# Editing an antibody Fv against an integrase DNA-binding domain

The target was an integrase DNA-binding domain-containing protein from Gammaproteobacteria, possibly a single domain of it. Its site spanned a short strand, the following loop, nearby helical surfaces and the tail of the chain.

Target sequence: MARPLNRLTARAVQTLITAGYHADGGGLYLLVKHSGTKSWVLRYRRQGRLREMGLGAVRLFGLQEARAVALEQQKLLAQGKDPIDERRCTRVVGATFG

Starting design: VH: QVQLQESGPGLVKPSETLSLTCTVSGGSISSSYKYWGWIRQPPGKGLEWIGSIFLSATTYYNPSLKSRVTISVDTSKNQFSLKMNSMTAADTAVYYCARSEIIYDEDEDNFFRGGFSYWGQGTLVTVSS VL: QSALTQPPSVSGAPGQRVAISCTGSSANTEAYQYIHWYQQLPRTAPKLLIYGKNKRASGVPDRFSGSQSGTSASLVITGLQPEDEADYFCQSFDSKDRAQVFGTGTKVTVL

Predicted structure:
Amino acid sequence: MARPLNRLTARAVQTLITAGYHADGGGLYLLVKHSGTKSWVLRYRRQGRLREMGLGAVRLFGLQEARAVALEQQKLLAQGKDPIDERRCTRVVGATFG
Amino acid sequence: QVQLQESGPGLVKPSETLSLTCTVSGGSISSSYKYWGWIRQPPGKGLEWIGSIFLSATTYYNPSLKSRVTISVDTSKNQFSLKMNSMTAADTAVYYCARSEIIYDEDEDNFFRGGFSYWGQGTLVTVSS
Amino acid sequence: QSALTQPPSVSGAPGQRVAISCTGSSANTEAYQYIHWYQQLPRTAPKLLIYGKNKRASGVPDRFSGSQSGTSASLVITGLQPEDEADYFCQSFDSKDRAQVFGTGTKVTVL
């Protein structure tokens, strides 16, 4: 039995002020801090541990971007990889300067 | 290595629609963490971002151009395209396609929007009667 | 309109240090969290030089460095070389308009 996905709307992301975790589904949450700042987090289980990974600030990434990034982390989990360990594989990018 | 190449007409009549295509090689347009964008530069002037598309779904447009711009993707051809309606002489510019990416910031332990790391060569579009 | 303001030009002799400022509008202080820098040689596409405030893109010499405090950023070129003569642009994401914004551009002249 699958839990609901896509529970948040873009308006809710903009207007929510209640501090705490607000679920979108699939482990994606909008985190509203007591300071009022908003960020995206992914919560998941890996080898019996509950883990939480930051996916970026709401001011930088909207709901659809957060969902897409969360899906990529779920793909890593399906491959037996831990998203927290894999994020350090992001490297300096750009065409060779010269 | 990823390469981008613009294609399309170099001359467009006033009031007509510009249609440009960016062909991506050495990487997939469906790759995660990537934004595919269009940027233009009038001769002798600065850079202006037109819009970007993320994962073939979410589009972002420069508010000043939003009413006349559409960006789309053809994943089967590994291409993304720009359509810009109602062209005027003020739209004469070199048009670039470019890729930017979501990057992990170790110092802040969070993700941010990176710069445009890869650019096409650019194509001059002249709007002339 | 949100803008990233740069001086129109700076100049220096070979071997000298030049600095280019990039300042976000005071009306939108929450924008421009990560400023990036590009070098553009004549009749070529811009190339990413500095990203994420202070990180050098692949192959960029260490004489190029970036820093940022708030919405103000600086690109510094030490040991200025003749090939550094180019246009330089800063760029960032405006979180309010959800738009990419380029700076006004700075021409670096090597004397």

All structures and outcomes here came from model predictions, and none from experiment. The prefixes H: and L: mark the binder's heavy and light chains, and unprefixed residues belong to the target. Numbering runs sequentially along each chain. Each variant was compared with the parent sequence, meaning the best design up to that point.

## Aspartate in place of L:Glu30

L:Glu30, in CDR-L1, only grazed Arg59. With aspartate there, predicted binding was equivalent, and the parent sequence stayed. The shorter acid also just brushed Arg59, so the charge pairing probably mattered little at either length.

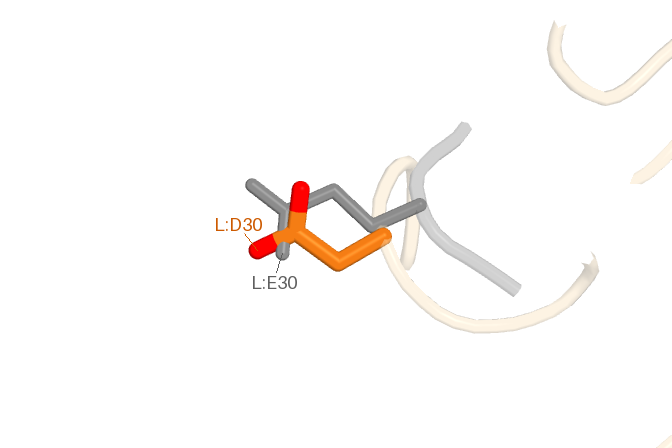
Aspartate in place of L:Glu30, with no target residue near enough to draw; close-ups show the old side chain in gray, the new in orange and target residues in blue. Dashes in these pictures mark polar contacts in a single prediction; the description keeps to bonds found in a majority of the models.

## Asparagine in place of L:Ser95

L:Ser95, in CDR-L3, rested against Arg59. From what the model said, asparagine likely diminished binding, and it was dropped. It kept that contact and added a hydrogen bond to the Arg59 backbone, but H:Arg113 lost its packing with Phe61, and L:Phe93 with Leu60. The larger side chain may have gained its bond by disturbing its neighbors' fit.

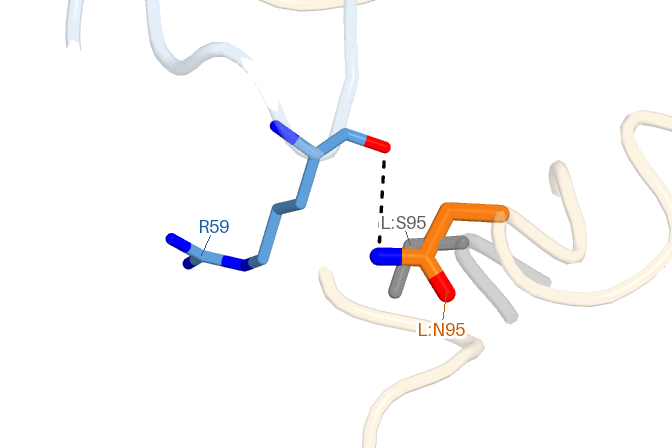
Asparagine in place of L:Ser95, beside Arg59.

## Tryptophan in place of L:Arg56

L:Arg56, in CDR-L2, had no lasting contact with the target. With tryptophan in place, predicted binding stayed about level, so the parent sequence stood. The ring found no partner either. Elsewhere, gains around Val69 came with losses at Arg88 and Phe97.

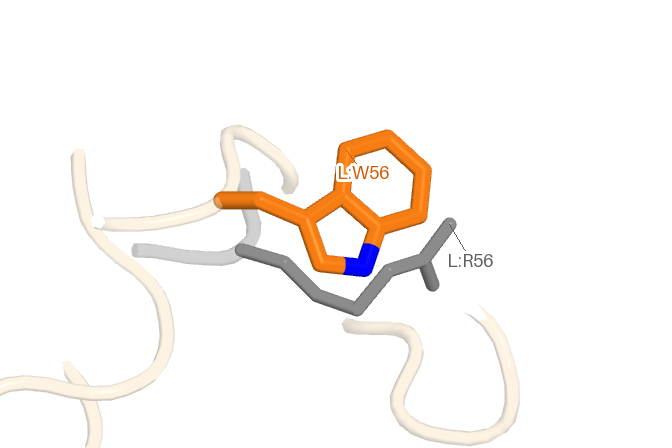
Tryptophan in place of L:Arg56, with no target residue in drawing range.

## Isoleucine in place of H:Phe54, histidine in place of L:Ser95

H:Phe54, in CDR-H2, lay against Glu65 and Ala68, while L:Ser95 met Arg59. Of the parent sequence and this variant, the parent was by far the better predicted binder and was kept. The variant could not be placed on the target with confidence, leaving no contacts to explain the loss or assign it to either edit.

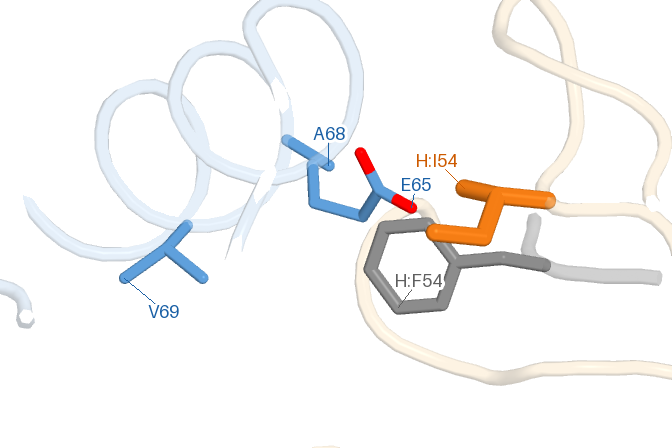
Isoleucine in place of H:Phe54, shown with Glu65, Ala68 and Val69.

## Tyrosine in place of H:Phe111

H:Phe111, in CDR-H3, sat against Met53, Leu55 and Phe61. The computed result for tyrosine was a gain in binding, and this variant became the parent sequence. The ring now lay on Gly54 and Leu55, while H:Glu106 lost its salt bridge to Arg88. Tyrosine may have suited the strand by keeping a flat face and adding a polar edge, though no new hydrogen bond accounted for the gain.

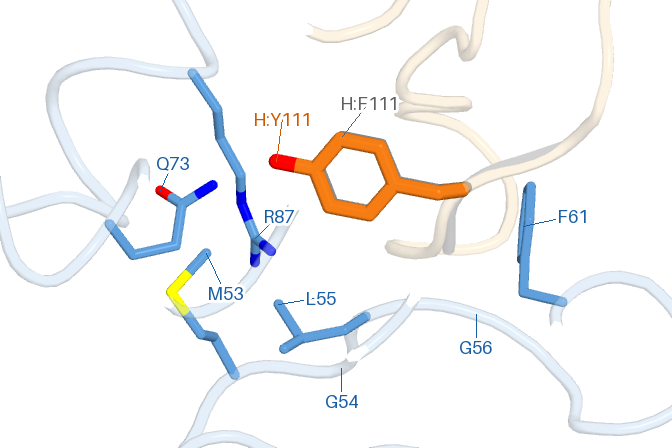
Tyrosine in place of H:Phe111, with the Met53 to Gly56 strand, Phe61, Gln73 and Arg87.

## Glutamine in place of H:Tyr33

H:Tyr33, in CDR-H1, covered Val69 and Glu72 and hydrogen-bonded to Gln73. The glutamine variant was about the same in predicted binding and was not adopted. Glutamine touched only Val69, which H:Ile102 now also reached, and contacts with Ala68 and the tail lapsed. The aromatic ring and its hydrogen bond thus appeared dispensable.

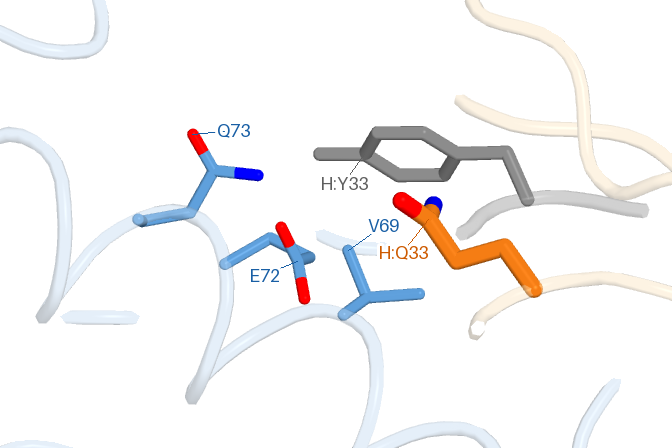
Glutamine in place of H:Tyr33, near Val69, Glu72 and Gln73.

## Valine in place of H:Ile103, asparagine in place of L:Arg98

H:Ile103, in CDR-H3, touched Val92, and L:Arg98, in CDR-L3, hydrogen-bonded to the backbone of Arg59 and Leu60. Together the edits were predicted to bind worse, and both were discarded. Valine still met Val92, but asparagine made no stable contact. Its shorter reach was the likelier cause, although neither edit was tested alone.

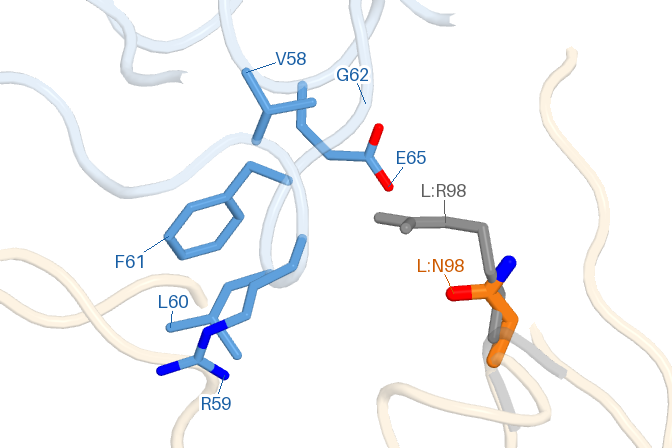
Asparagine in place of L:Arg98, with the Val58 to Gly62 loop and Glu65.

## Arginine in place of H:Tyr33, asparagine in place of H:Tyr60

H:Tyr33 still met Val69, Glu72 and Gln73, while H:Tyr60, in CDR-H2, packed against and hydrogen-bonded to Glu65. According to the model, the pair likely enhanced binding, and both edits were carried forward. Arginine preserved the packing on Val69 and Glu72 and added a salt bridge to Glu72. Asparagine let go of the target, and a few other contacts faded. A positive charge plausibly suited this acidic helix face, but the credit could not be divided between the edits.

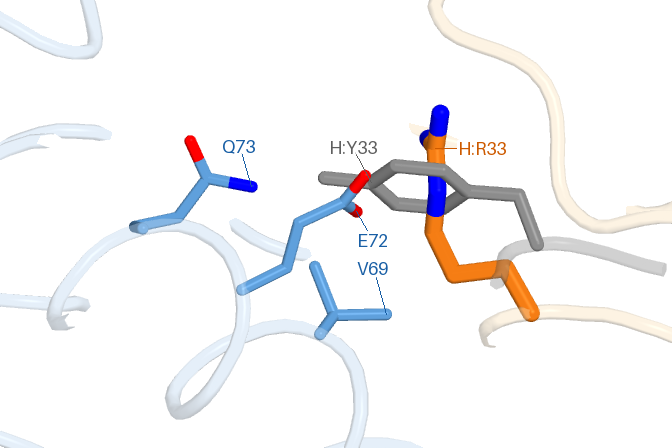
Arginine in place of H:Tyr33, alongside Val69, Glu72 and Gln73.

## Aspartate in place of L:Gln33

L:Gln33, in CDR-L1, hydrogen-bonded to Arg59. With aspartate in place, modelled binding held roughly steady, and the parent sequence remained. The acid formed no salt bridge with Arg59 and leaned on Leu60 instead, suggesting that the original bond was easily traded.

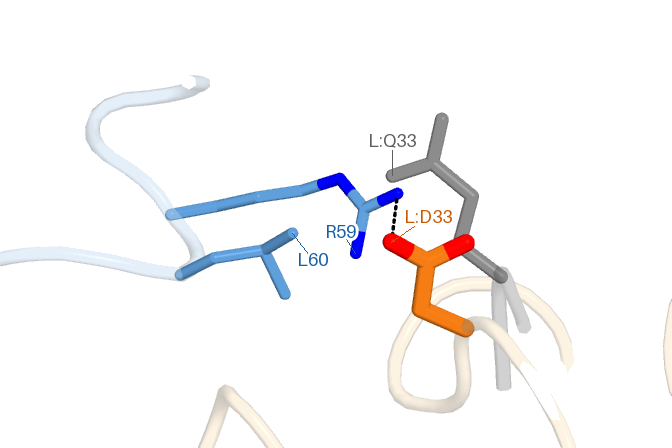
Aspartate in place of L:Gln33, next to Arg59 and Leu60.

## Leucine in place of H:Phe54

H:Phe54 lay on Glu65 and Ala68. Between the parent sequence and the leucine variant, the better predicted binder was the variant, which became the new parent. Leucine touched only Glu65, but H:Ser32 gained contact with Glu72, H:Thr58 with Glu65 and H:Asn110 with Gly54, while H:Tyr111 gave up a contact with Phe61. Less bulk may have let the surrounding loops settle closer. Size might not be everything, since similarly sized isoleucine fared badly, albeit with a second edit.

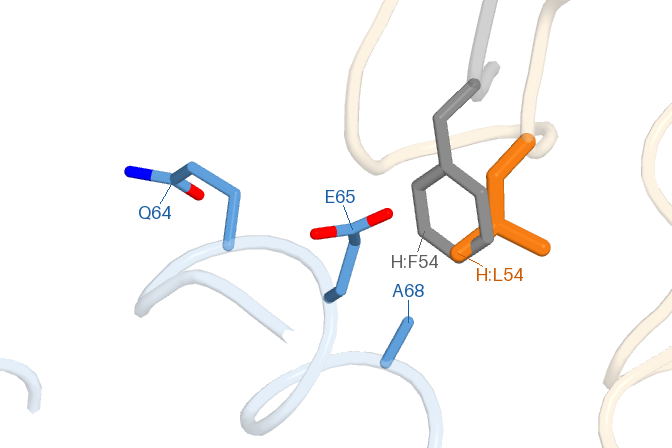
Leucine in place of H:Phe54, with Gln64, Glu65 and Ala68.

## Isoleucine in place of H:Thr58, arginine in place of L:Ala31

H:Thr58, in CDR-H2, rested on Glu65, whereas L:Ala31, in CDR-L1, had no regular partner. The computed result was a loss in binding, so the parent sequence was retained. Isoleucine shifted to Gln64, H:Ala57 lost that residue, and the new arginine engaged nothing. Despite added packing at Ala68 and Arg59, L:Arg98 lost both its bond to the Leu60 backbone and the salt bridge it had by then formed with Glu65. Those losses may explain the result, and either edit could have caused them.

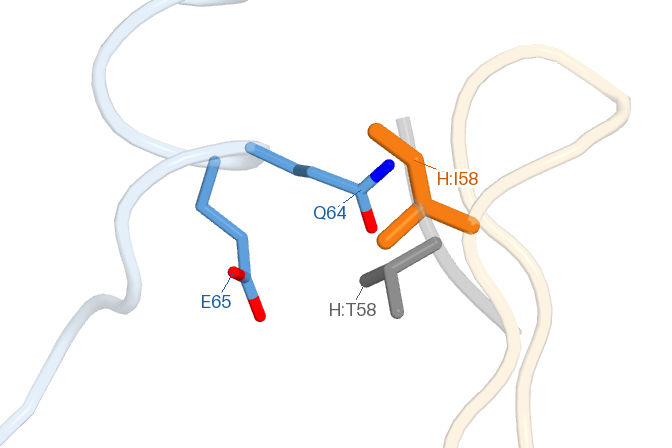
Isoleucine in place of H:Thr58, beside Gln64 and Glu65.

## Tyrosine in place of H:Phe112, leucine in place of L:Asp97

H:Phe112, in CDR-H3, skimmed Leu60 and Phe61, and L:Asp97, in CDR-L3, made no persistent contact. This variant was a weaker predicted binder than the parent sequence and was set aside. Both positions remained as marginal as before, and H:Tyr111 regained Gly54, so the contacts did not explain the decline.

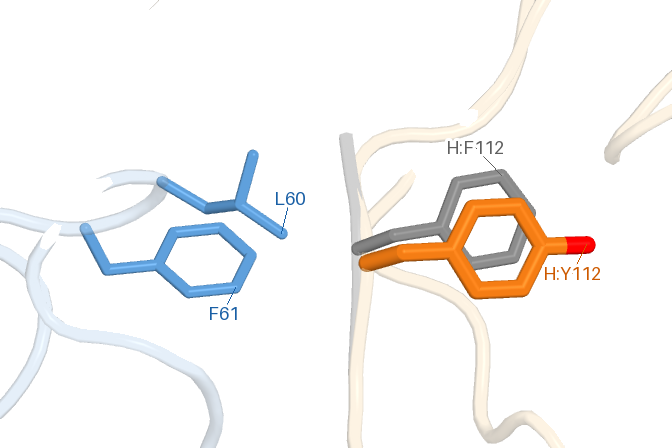
Tyrosine in place of H:Phe112, near Leu60 and Phe61.

## Phenylalanine in place of L:Tyr32

L:Tyr32, in CDR-L1, did not consistently touch the target. Predicted binding with phenylalanine was comparable, and the parent sequence was unchanged. The ring stayed unengaged, so the hydroxyl probably offered the interface little. An added contact between H:Ile102 and Val69 brought no evident benefit.

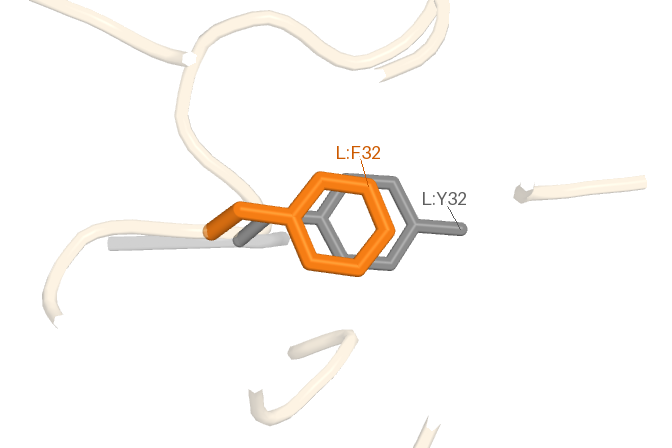
Phenylalanine in place of L:Tyr32, with no target residue close enough to show.

## Proline in place of H:Ser117, tyrosine in place of L:Arg98

H:Ser117, in CDR-H3, no longer held the target, while L:Arg98 bonded to the Leu60 backbone and paired with Glu65. The model indicated that these edits likely diminished binding greatly, and neither was kept. Proline touched Val92, and tyrosine hydrogen-bonded to Glu65 and the Gly62 backbone, but L:Tyr34 lost Leu60. Neutral hydrogen bonds may have been a poor substitute for arginine's charge, or proline may have strained CDR-H3.

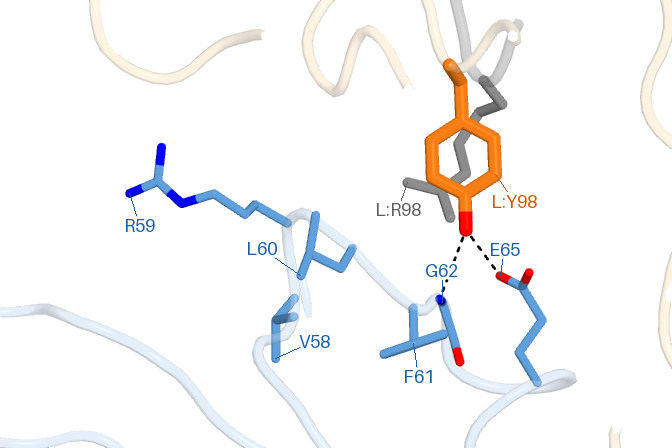
Tyrosine in place of L:Arg98, with the Val58 to Gly62 loop and Glu65.

## Aspartate in place of H:Tyr111, lysine in place of L:Ser95

H:Tyr111 lay on Leu55, and L:Ser95 on Arg59. With both edits in place, predicted binding fell, and the parent sequence was kept. Both contacts survived, and aspartate added a salt bridge to Arg87. However, H:Arg33 lost its packing on Val69 and Glu72 and its salt bridge, holding only the Glu72 backbone and pressing against the like-charged Arg87. That rearrangement, the missing ring or a lysine beside positive Arg59 could each have contributed.

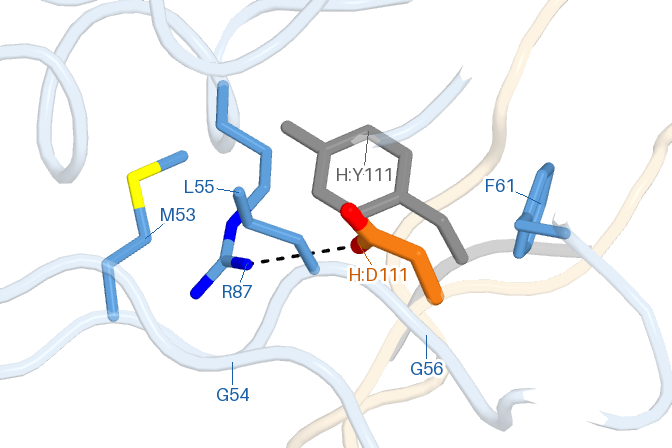
Aspartate in place of H:Tyr111, with the Met53 to Gly56 strand, Phe61 and Arg87.

## The final design

The best design overall carried arginine in place of H:Tyr33, leucine in place of H:Phe54, asparagine in place of H:Tyr60 and tyrosine in place of H:Phe111. It was predicted to bind far better than the start, with a confidently modelled interface.

Final design: VH: QVQLQESGPGLVKPSETLSLTCTVSGGSISSSRKYWGWIRQPPGKGLEWIGSILLSATTNYNPSLKSRVTISVDTSKNQFSLKMNSMTAADTAVYYCARSEIIYDEDEDNYFRGGFSYWGQGTLVTVSS VL: QSALTQPPSVSGAPGQRVAISCTGSSANTEAYQYIHWYQQLPRTAPKLLIYGKNKRASGVPDRFSGSQSGTSASLVITGLQPEDEADYFCQSFDSKDRAQVFGTGTKVTVL

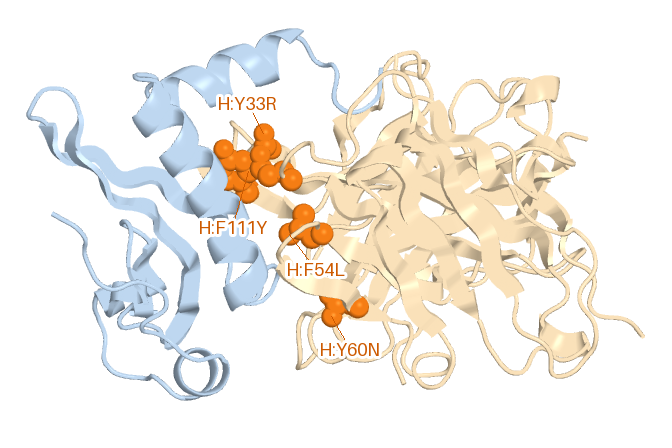
The final complex, with the target in pale blue, the binder in pale orange and side chains that differ from the start as orange spheres.

## What this target wants

On the acidic helix, the predictions favored positive and polar partners. H:Arg113 and L:Arg98 both paired with Glu65 while bonding to the Leu60 backbone, and H:Tyr35 also hydrogen-bonded to Glu65. H:Arg33, introduced together with H:Asn60, joined H:Ser32 at Glu72. Beside Glu65, leucine was preferred to phenylalanine at H:54.

On the strand and loop, the favored design relied on rings and nonpolar packing: H:Tyr111 on Leu55, H:Ile102 on Phe61, and L:Tyr34 and L:Phe93 on Leu60. H:Asn110 bonded to the Gly56 backbone, small L:Ser95 met Arg59, and H:Asp109 and H:Tyr104 held Arg87.

The predictions argued against enlarging L:Ser95 or replacing L:Arg98, though only asparagine at L:95 was tested alone. Isoleucine at H:54 or H:58 and aspartate at H:111 also appeared only in paired edits with weaker predicted binding. Single edits at the fringes of CDR-L1 and CDR-L2 changed little, and a new hydrogen bond or salt bridge was no assurance of a predicted gain when established contacts were lost with it.